The target was a YbgC/FadM family acyl-CoA thioesterase from unclassified Campylobacteraceae.

Target sequence: MKIRVYYKDTDCGGIVYHARYLDFCEMARSELFFSRGKSPTRDGCHFAIKKIEADYIAPAKLGEMLEVRTQPAQIKHTSFSLHHEIYRDEKLLFAMDIVLVNLCQDGRPHAIHEEDRAFFKQLMA

Starting nanobody (VHH), numbered sequentially along the chain: QVQLVESGGGLVQVGGSLRLSCVVSGSDFSRGVMGWYRQAPGKRREMVADISSRGYARYAGSVKGRFTISRDNAKKTSYLQMNNVKPEDTGVYYCRLIGADSYWGQGTQVTVSS

In silico complex, binder last:
Amino acid sequence: MKIRVYYKDTDCGGIVYHARYLDFCEMARSELFFSRGKSPTRDGCHFAIKKIEADYIAPAKLGEMLEVRTQPAQIKHTSFSLHHEIYRDEKLLFAMDIVLVNLCQDGRPHAIHEEDRAFFKQLMA
Amino acid sequence: QVQLVESGGGLVQVGGSLRLSCVVSGSDFSRGVMGWYRQAPGKRREMVADISSRGYARYAGSVKGRFTISRDNAKKTSYLQMNNVKPEDTGVYYCRLIGADSYWGQGTQVTVSS
């Protein structure tokens, strides 16, 4: 997924604010569903972040074109993990591992629905 | 200064196996993505495989299931295990370190013969 850096993404120092990299990754992982006519929400459940581990390697600046690469890693009963990388051209700027849990209205983790599990397995193949 | 040194290239028979190594010096190997690329005569350099700092590997469709990329962060080394090689695998194999800057090795020749 390609994203241009706009003013709203930068701090007063002219570089991308650290939290915006997380938003870029969220846009990219949500687009895995939306671009295929699917939704990341199902039956009052959504995927909530359980854990993030991130490396800030080099800054991005206003007007730069970024590429977000999303790679599914593991599927468990109630959670799954992704690896995100953000590039400018062929330079790595940001890397992140994220664990998401299928969280429902009762505030508890539930088993990932079989349609979503099949979808993740297809993306992993 | 960053240096990448490939080794393990050579002549291999169709269906055979070969293991390439890339030793990296002068960089923060542990945070970079390691890649293997190849170039056949008259063709563009193409990605074969890459592996993230945390071990997430990606493969070109032409090598998926036959080649395995790995890395040893303690030794600052990336490996490409080439199994069941085919004539189309012939070419110069380059390792690449991708981080804040991008670096290439000098290449190692792999020749698949019948």

All structures here were computed, and every statement about binding was inferred from them rather than measured.

## Trial 1: A100->W

The binder's A100, in CDR3, only grazed target I57, A58, K91 and L92. With A100->W, predicted affinity was far lower than for the starting design. The variant could not be placed reliably on the target, perhaps because an indole ring needed more room than this spot offered.

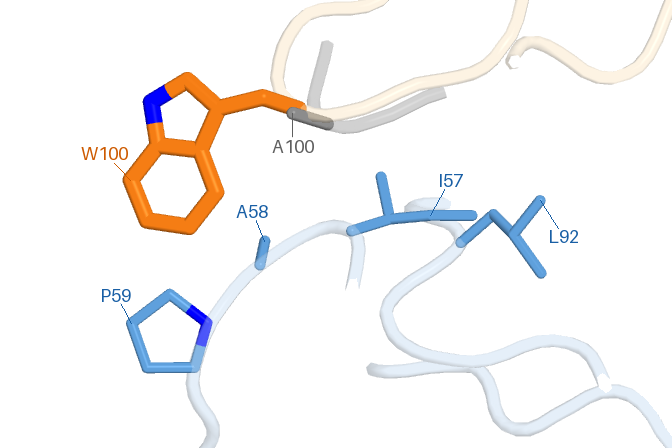
A100->W beside target I57, A58, P59 and L92, with the old side chain gray, the new one orange and target residues blue. Here and below, any dashes link polar atoms that lie close in one sampled model; a bond that most other predictions lack is treated as absent in the text.

## Trial 2: R31->V and G99->A

In CDR1, R31 hydrogen-bonded to the backbone of the target's Y56, while G99 in CDR3 made a backbone-to-backbone hydrogen bond with target L92. Together, R31->V and G99->A were predicted to weaken binding greatly. No dependable complex emerged, and the effect of losing the arginine could not be separated from that of replacing the glycine.

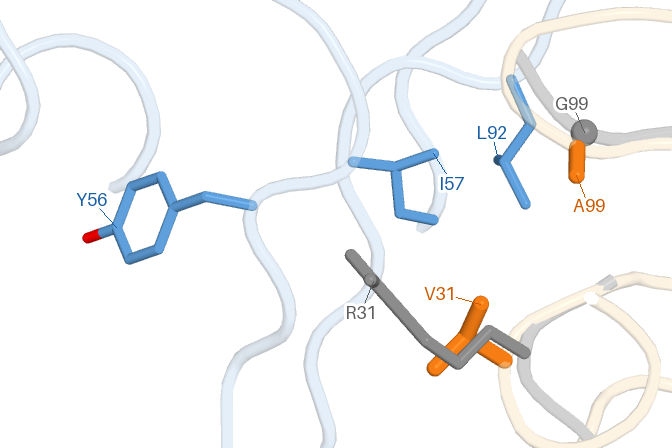
R31->V and G99->A with target Y56, I57 and L92.

## Trial 3: R58->S and G99->N

R58->S removed a CDR2 positive charge lying near target R69, and G99->N added a side chain where the binder's backbone paired with target L92. The pair fell far below the starting design in predicted affinity. Its binding mode was uncertain, so any relief of charge repulsion went unseen.

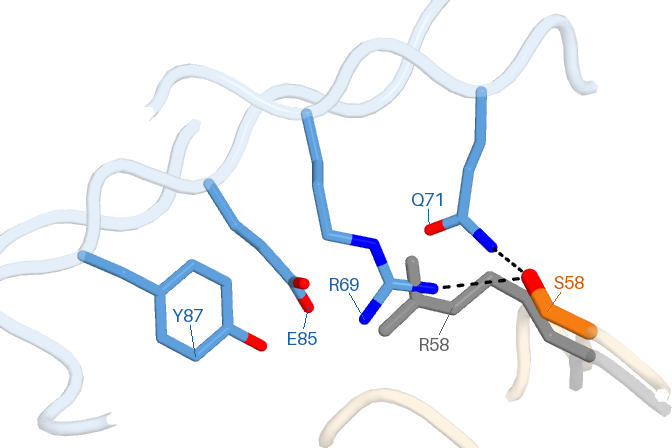
R58->S with target R69, Q71, E85 and Y87.

## Trial 4: G32->F and S52->Y

G32 in CDR1 had no consistent target contact, and S52 in CDR2 rested against target H83. Combining G32->F with S52->Y outperformed the starting design in silico, and both mutations were carried forward.

Y52 kept the contact with H83, reached target L92 and A95, and hydrogen-bonded to target D55, while F32 found no steady partner. Elsewhere, binder R31 gained packing against target D55, as did binder K64 against target A125. Binder R54 stopped packing against target D97, and binder D101 lost its salt bridge to target K91. Tyrosine plausibly suited these strands by covering nonpolar side chains while offering a hydroxyl to an acid, although this trial alone could not divide the credit.

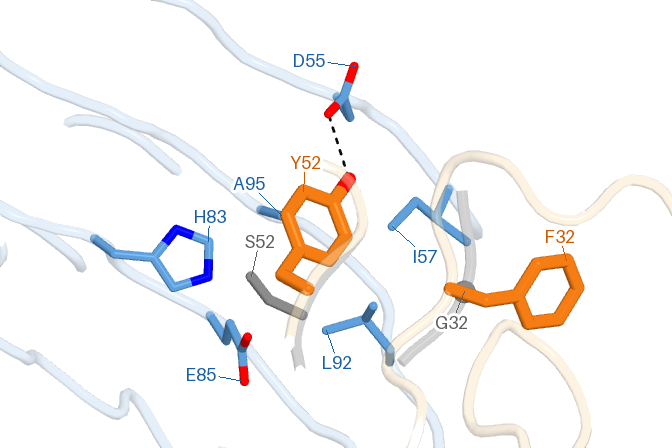
G32->F and S52->Y with target D55, I57, H83, E85, L92 and A95.

## Trial 5: V33->T

V33 in CDR1 lightly brushed target E85, Y87 and L92. V33->T gave a much lower predicted affinity than the best design so far, and left the complex unresolved. Since threonine is about the size of valine, the added polarity may have been unwelcome near Y87 and L92.

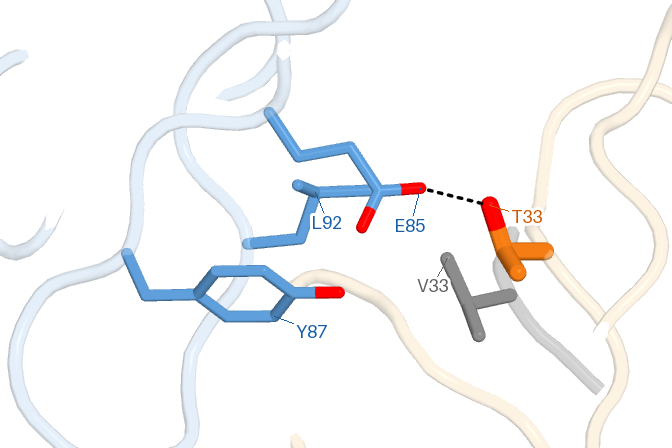
V33->T with target E85, Y87 and L92.

## Trial 6: R54->Y

The CDR2 residue R54 lay against target E53 and formed salt bridges with E53, D55 and D97. R54->Y was predicted to weaken binding sharply. There was no trustworthy structure to inspect, but a neutral ring presumably could not replace a positive charge within this acidic cluster.

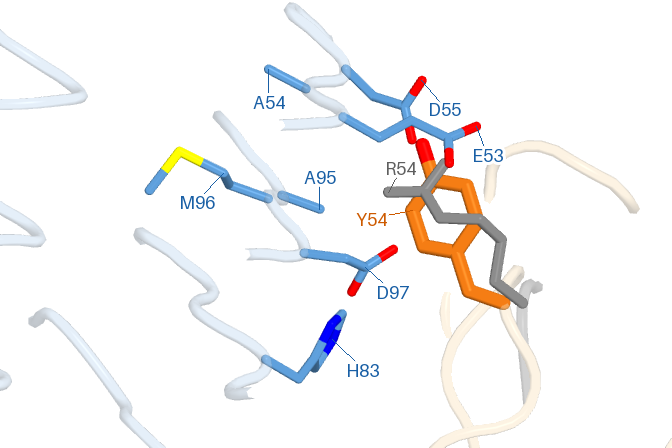
R54->Y laid onto the earlier design's pose, with target E53, D55, H83 and D97.

## Trial 7: A57->P

A57 in CDR2 hydrogen-bonded through its backbone to target Q71. Predicted affinity was higher with A57->P, which joined F32 and Y52 in the best design so far.

P57 preserved the bond to Q71; proline has no backbone NH, but its carbonyl can still accept a hydrogen bond. The neighboring binder Y56 gained a hydrogen bond to target D97, while binder K64 lost its packing against target A125. The proline ring may have held CDR2 in a shape that fitted the target.

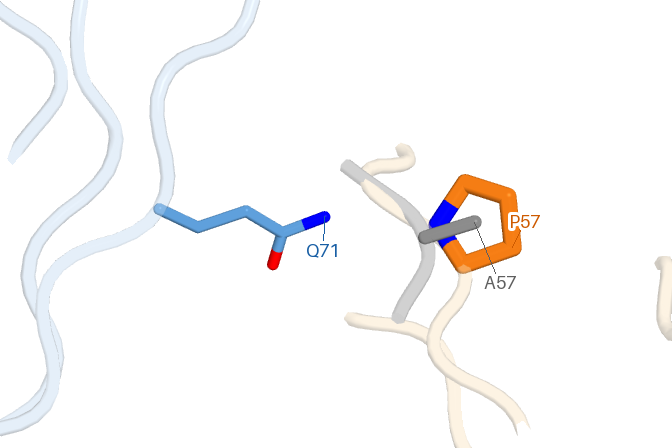
A57->P with target Q71.

## Trial 8: P57->T

P57->T replaced the new proline, whose backbone bonded to target Q71. In silico, it underperformed the best design so far by a wide margin. T57 made no lasting contact, binder Y56 lost its hydrogen bond to target D97, and binder R58 came away from Q71, although binder K64 gained a bond to the backbone of target M124. Alanine and proline had both supported the Q71 bond, so the branched threonine may have shifted the local backbone.

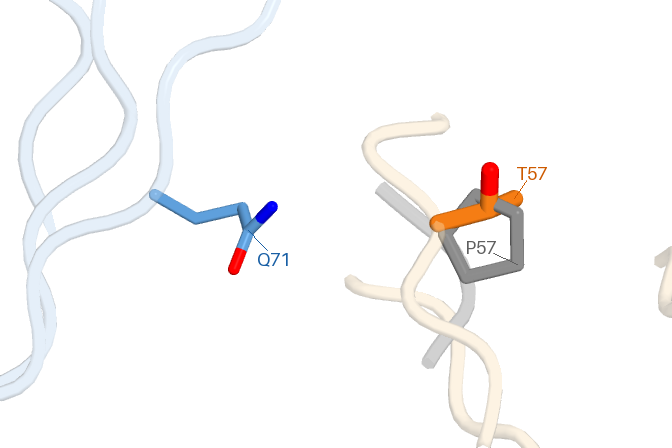
P57->T with target Q71.

## Trial 9: G99->L

G99->L put a bulky hydrophobic group on the CDR3 residue that paired with the backbone of target L92. Predicted affinity was far lower. L99 kept that bond and added packing against target I57, but binder R31 lost its own contact with I57. Binder R54 also lost a hydrogen bond to the backbone of target E53, and binder R58 its packing against target Q71. Leucine seemed to gain its contact by unsettling the wider interface.

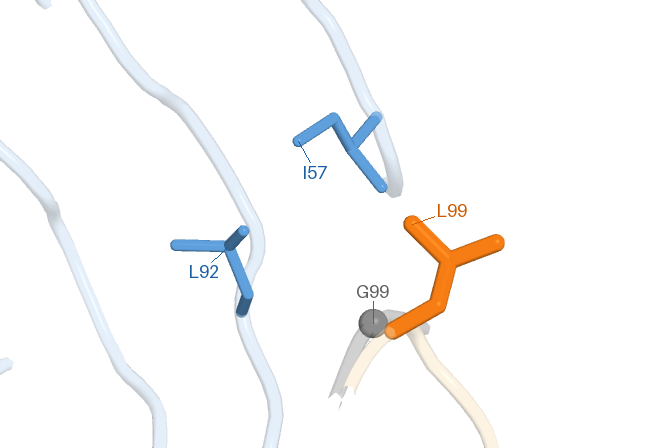
G99->L with target I57 and L92.

## Trial 10: R96->D and I98->V

Within CDR3, R96 formed a salt bridge with target E90, and I98 skimmed target Y87, E90 and L92. R96->D with I98->V was predicted to weaken binding severely, and yielded no credible arrangement of the two proteins. An acid facing E90 was a likely source of repulsion, though the shorter side chain at 98 could also have contributed.

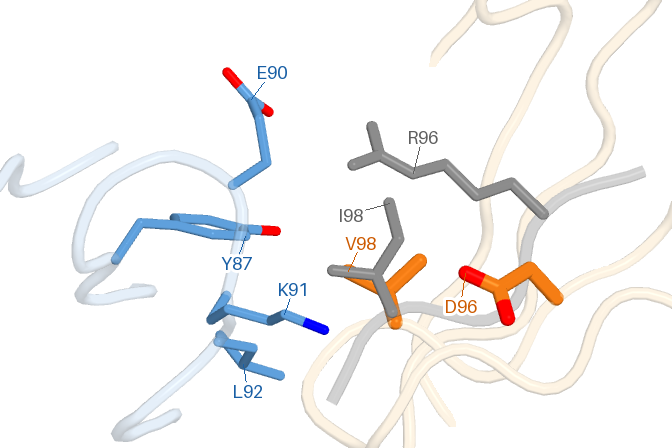
R96->D and I98->V with target Y87, E90, K91 and L92.

## Trial 11: R54->H and G99->E

Binder R54 packed against target E53, bonded to its backbone, and formed salt bridges with target D55 and D97; binder G99 paired with target L92. The variant carrying R54->H and G99->E heavily underperformed in silico. Its position on the target was unclear. Removing a positive charge and adding a negative one may both have been costly against an acidic surface.

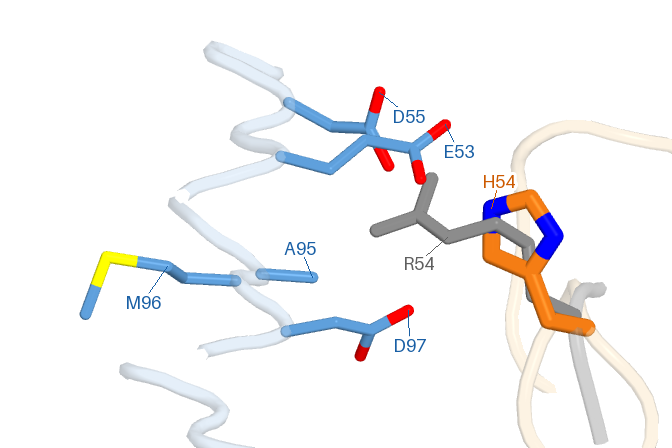
R54->H laid onto the earlier design's pose, with target E53, D55 and D97.

## Trial 12: Y56->R and I98->R

The binder's Y56, in CDR2, sat against target A73, H83 and D97 and hydrogen-bonded to D97, while I98 had only marginal contact with target Y87, E90 and L92. With Y56->R and I98->R, predicted affinity was much lower. No reliable complex was found, suggesting that nearby acids were not enough to justify trading both aromatic and aliphatic surface for positive charge.

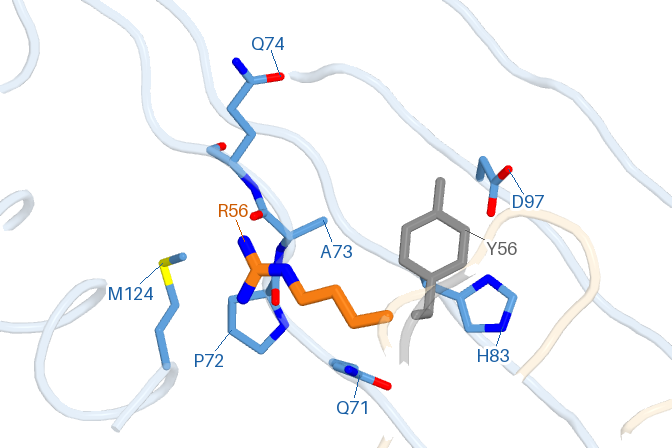
Y56->R laid onto the earlier design's pose, with target Q71, A73, H83 and D97.

## Trial 13: R54->I

R54->I placed a branched hydrocarbon where arginine had engaged target E53, D55 and D97. The mutation was predicted to weaken binding greatly, and the nanobody had no well-defined placement. As with tyrosine, the likely cost was leaving those acids without their positive partner.

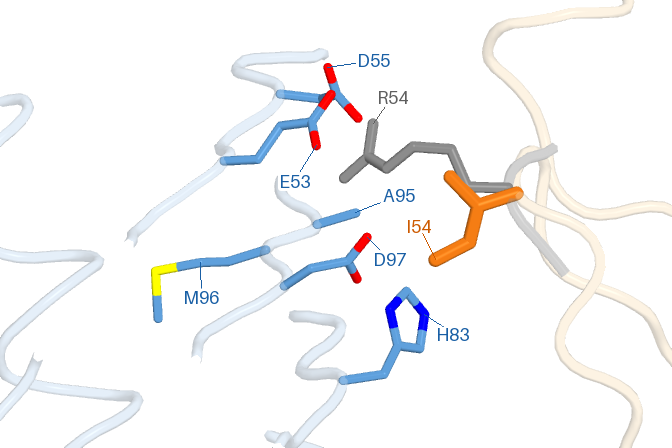
R54->I laid onto the earlier design's pose, with target E53, D55, H83 and D97.

## Trial 14: R58->L and I98->V

Binder R58 leaned on target Q71 close to the like-charged R69, and binder I98 grazed target Y87, E90 and L92. R58->L plus I98->V underperformed by a large margin in silico. With no dependable structure, and neither mutation tested alone, the cause remained open.

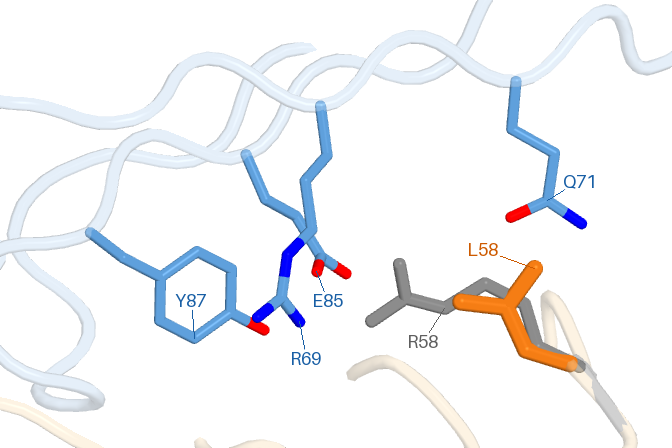
R58->L laid onto the earlier design's pose, with target R69, Q71, E85 and Y87.

## Trial 15: R54->H

R54->H was now made alone, at the arginine that reached target E53, D55 and D97. Predicted affinity came out far lower than for the best design so far. H54 made only faint contact with D55 and D97, and binder R31 lost its packing against target I57. Shorter and mostly uncharged, histidine apparently lacked both the reach and the charge for the salt bridges.

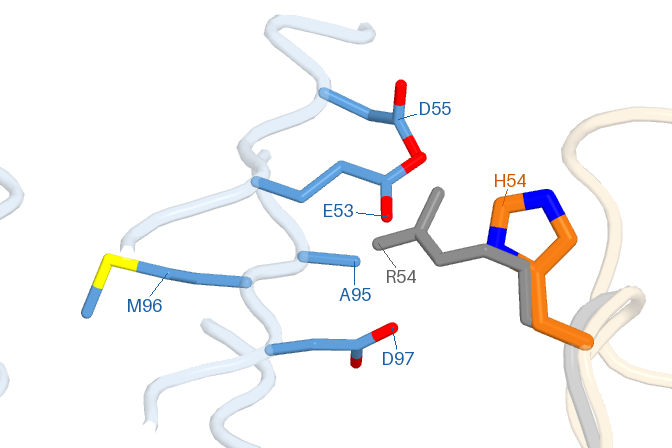
R54->H with target E53, D55 and D97.

## Trial 16: R58->Y

R58->Y exchanged the arginine lying against target Q71 and near target R69 for a neutral aromatic residue. It was predicted to weaken binding substantially. Y58 packed against both R69 and Q71, and the like-charge pairing was gone, so the contacts did not explain the large loss.

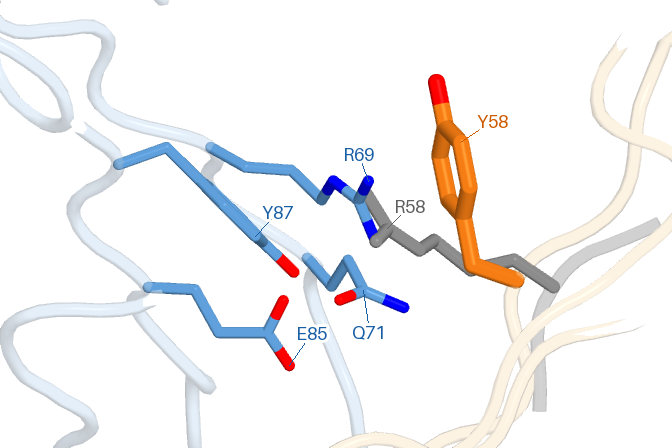
R58->Y with target R69, Q71, E85 and Y87.

## Trial 17: Y56->N

Y56->N shrank the binder residue that covered target A73, H83 and D97 and hydrogen-bonded to D97. The variant strongly underperformed in silico. N56 retained the hydrogen bond and the H83 contact but no longer packed against A73 or D97, which suggested that the ring's broad surface mattered beyond its polar tip.

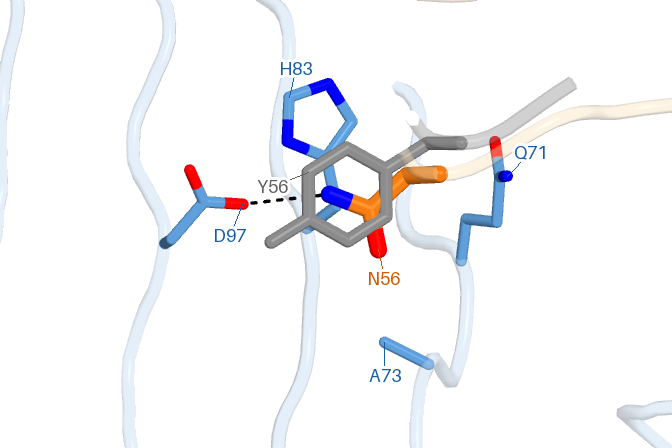
Y56->N with target Q71, A73, H83 and D97.

## Trial 18: V33->R

V33->R introduced a long, charged side chain where valine had just reached target E85, Y87 and L92. Predicted affinity was much lower, and no convincing complex formed despite the nearby acid. Taken with the threonine result, this pointed to a preference for a compact nonpolar residue, possibly to support the binder's own loops.

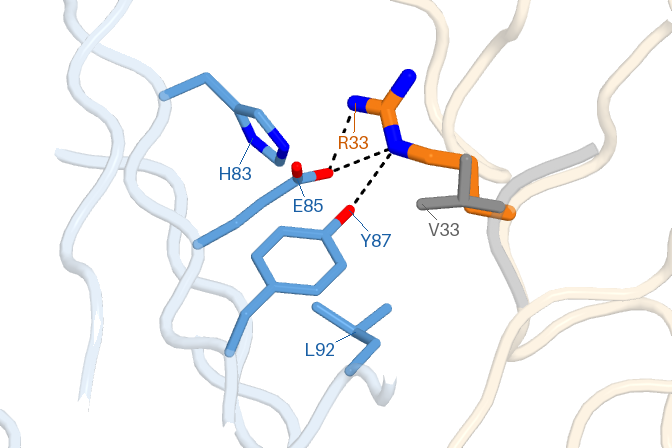
V33->R with target H83, E85, Y87 and L92.

## Trial 19: Y52->S

Binder Y52 hydrogen-bonded to target D55 and packed against H83, L92 and A95. Y52->S, which restored the original serine while keeping F32 and P57, was predicted to weaken binding greatly.

S52 scarcely reached target H83 and E85. Binder R31 lost its packing against target D55 and I57, and binder R54 its bond to the backbone of target E53. New packing of binder F32 against I57 and of R54 against target D97 did not compensate. This reversal isolated the value of the tyrosine, which probably filled space and steadied its neighbors.

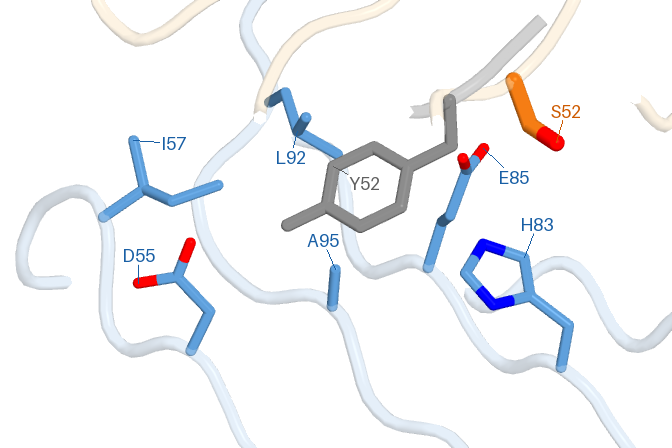
Y52->S with target D55, I57, H83, E85, L92 and A95.

## The best design and what the predictions favored

The best design overall came from trial 7 and carried G32->F, S52->Y and A57->P. Its predicted affinity was far higher than that of the starting design, and its interface was modelled with moderate confidence.

Final sequence: QVQLVESGGGLVQVGGSLRLSCVVSGSDFSRFVMGWYRQAPGKRREMVADIYSRGYPRYAGSVKGRFTISRDNAKKTSYLQMNNVKPEDTGVYYCRLIGADSYWGQGTQVTVSS

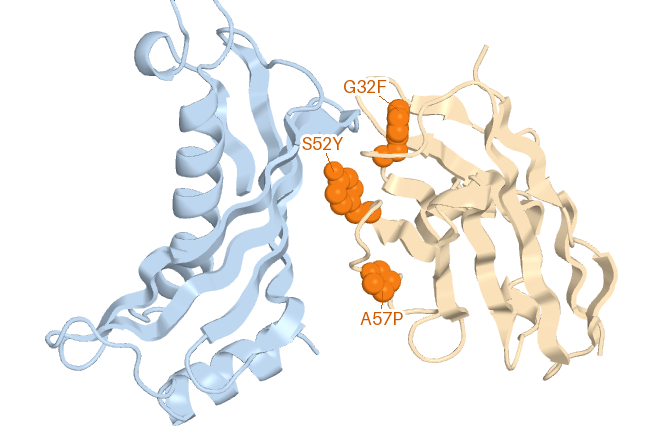
The whole final complex, with the target pale blue, the binder pale orange and the side chains that differ from the start as orange spheres.

The predictions favored an interface carried mainly by CDR2 against the target's strands. Binder position 54 called for a long, positive side chain among target E53, D55 and D97. Positions 52 and 56 favored tyrosines that combined packing with a hydrogen bond to an acid: Y52 over target H83, L92 and A95 with a bond to D55, and Y56 over target A73 and H83 with a bond to D97. Proline did best at 57, with its backbone bonded to target Q71, and arginine remained preferred at 58 despite the nearby target R69.

Around this core, binder R31 formed a salt bridge with target D55 and packed against I57, binder R96 paired with target E90, and binder G99 bonded to the backbone of target L92. R31 and R96 were only changed alongside other residues, so their individual importance was less certain, as was any benefit from F32.

The predictions argued against bulk at binder positions 99 and 100, polar or charged residues at 33, threonine at 57, small replacements for either tyrosine, and loss of the charge at 54. They favored added contact when the central CDR2 interactions stayed largely in place.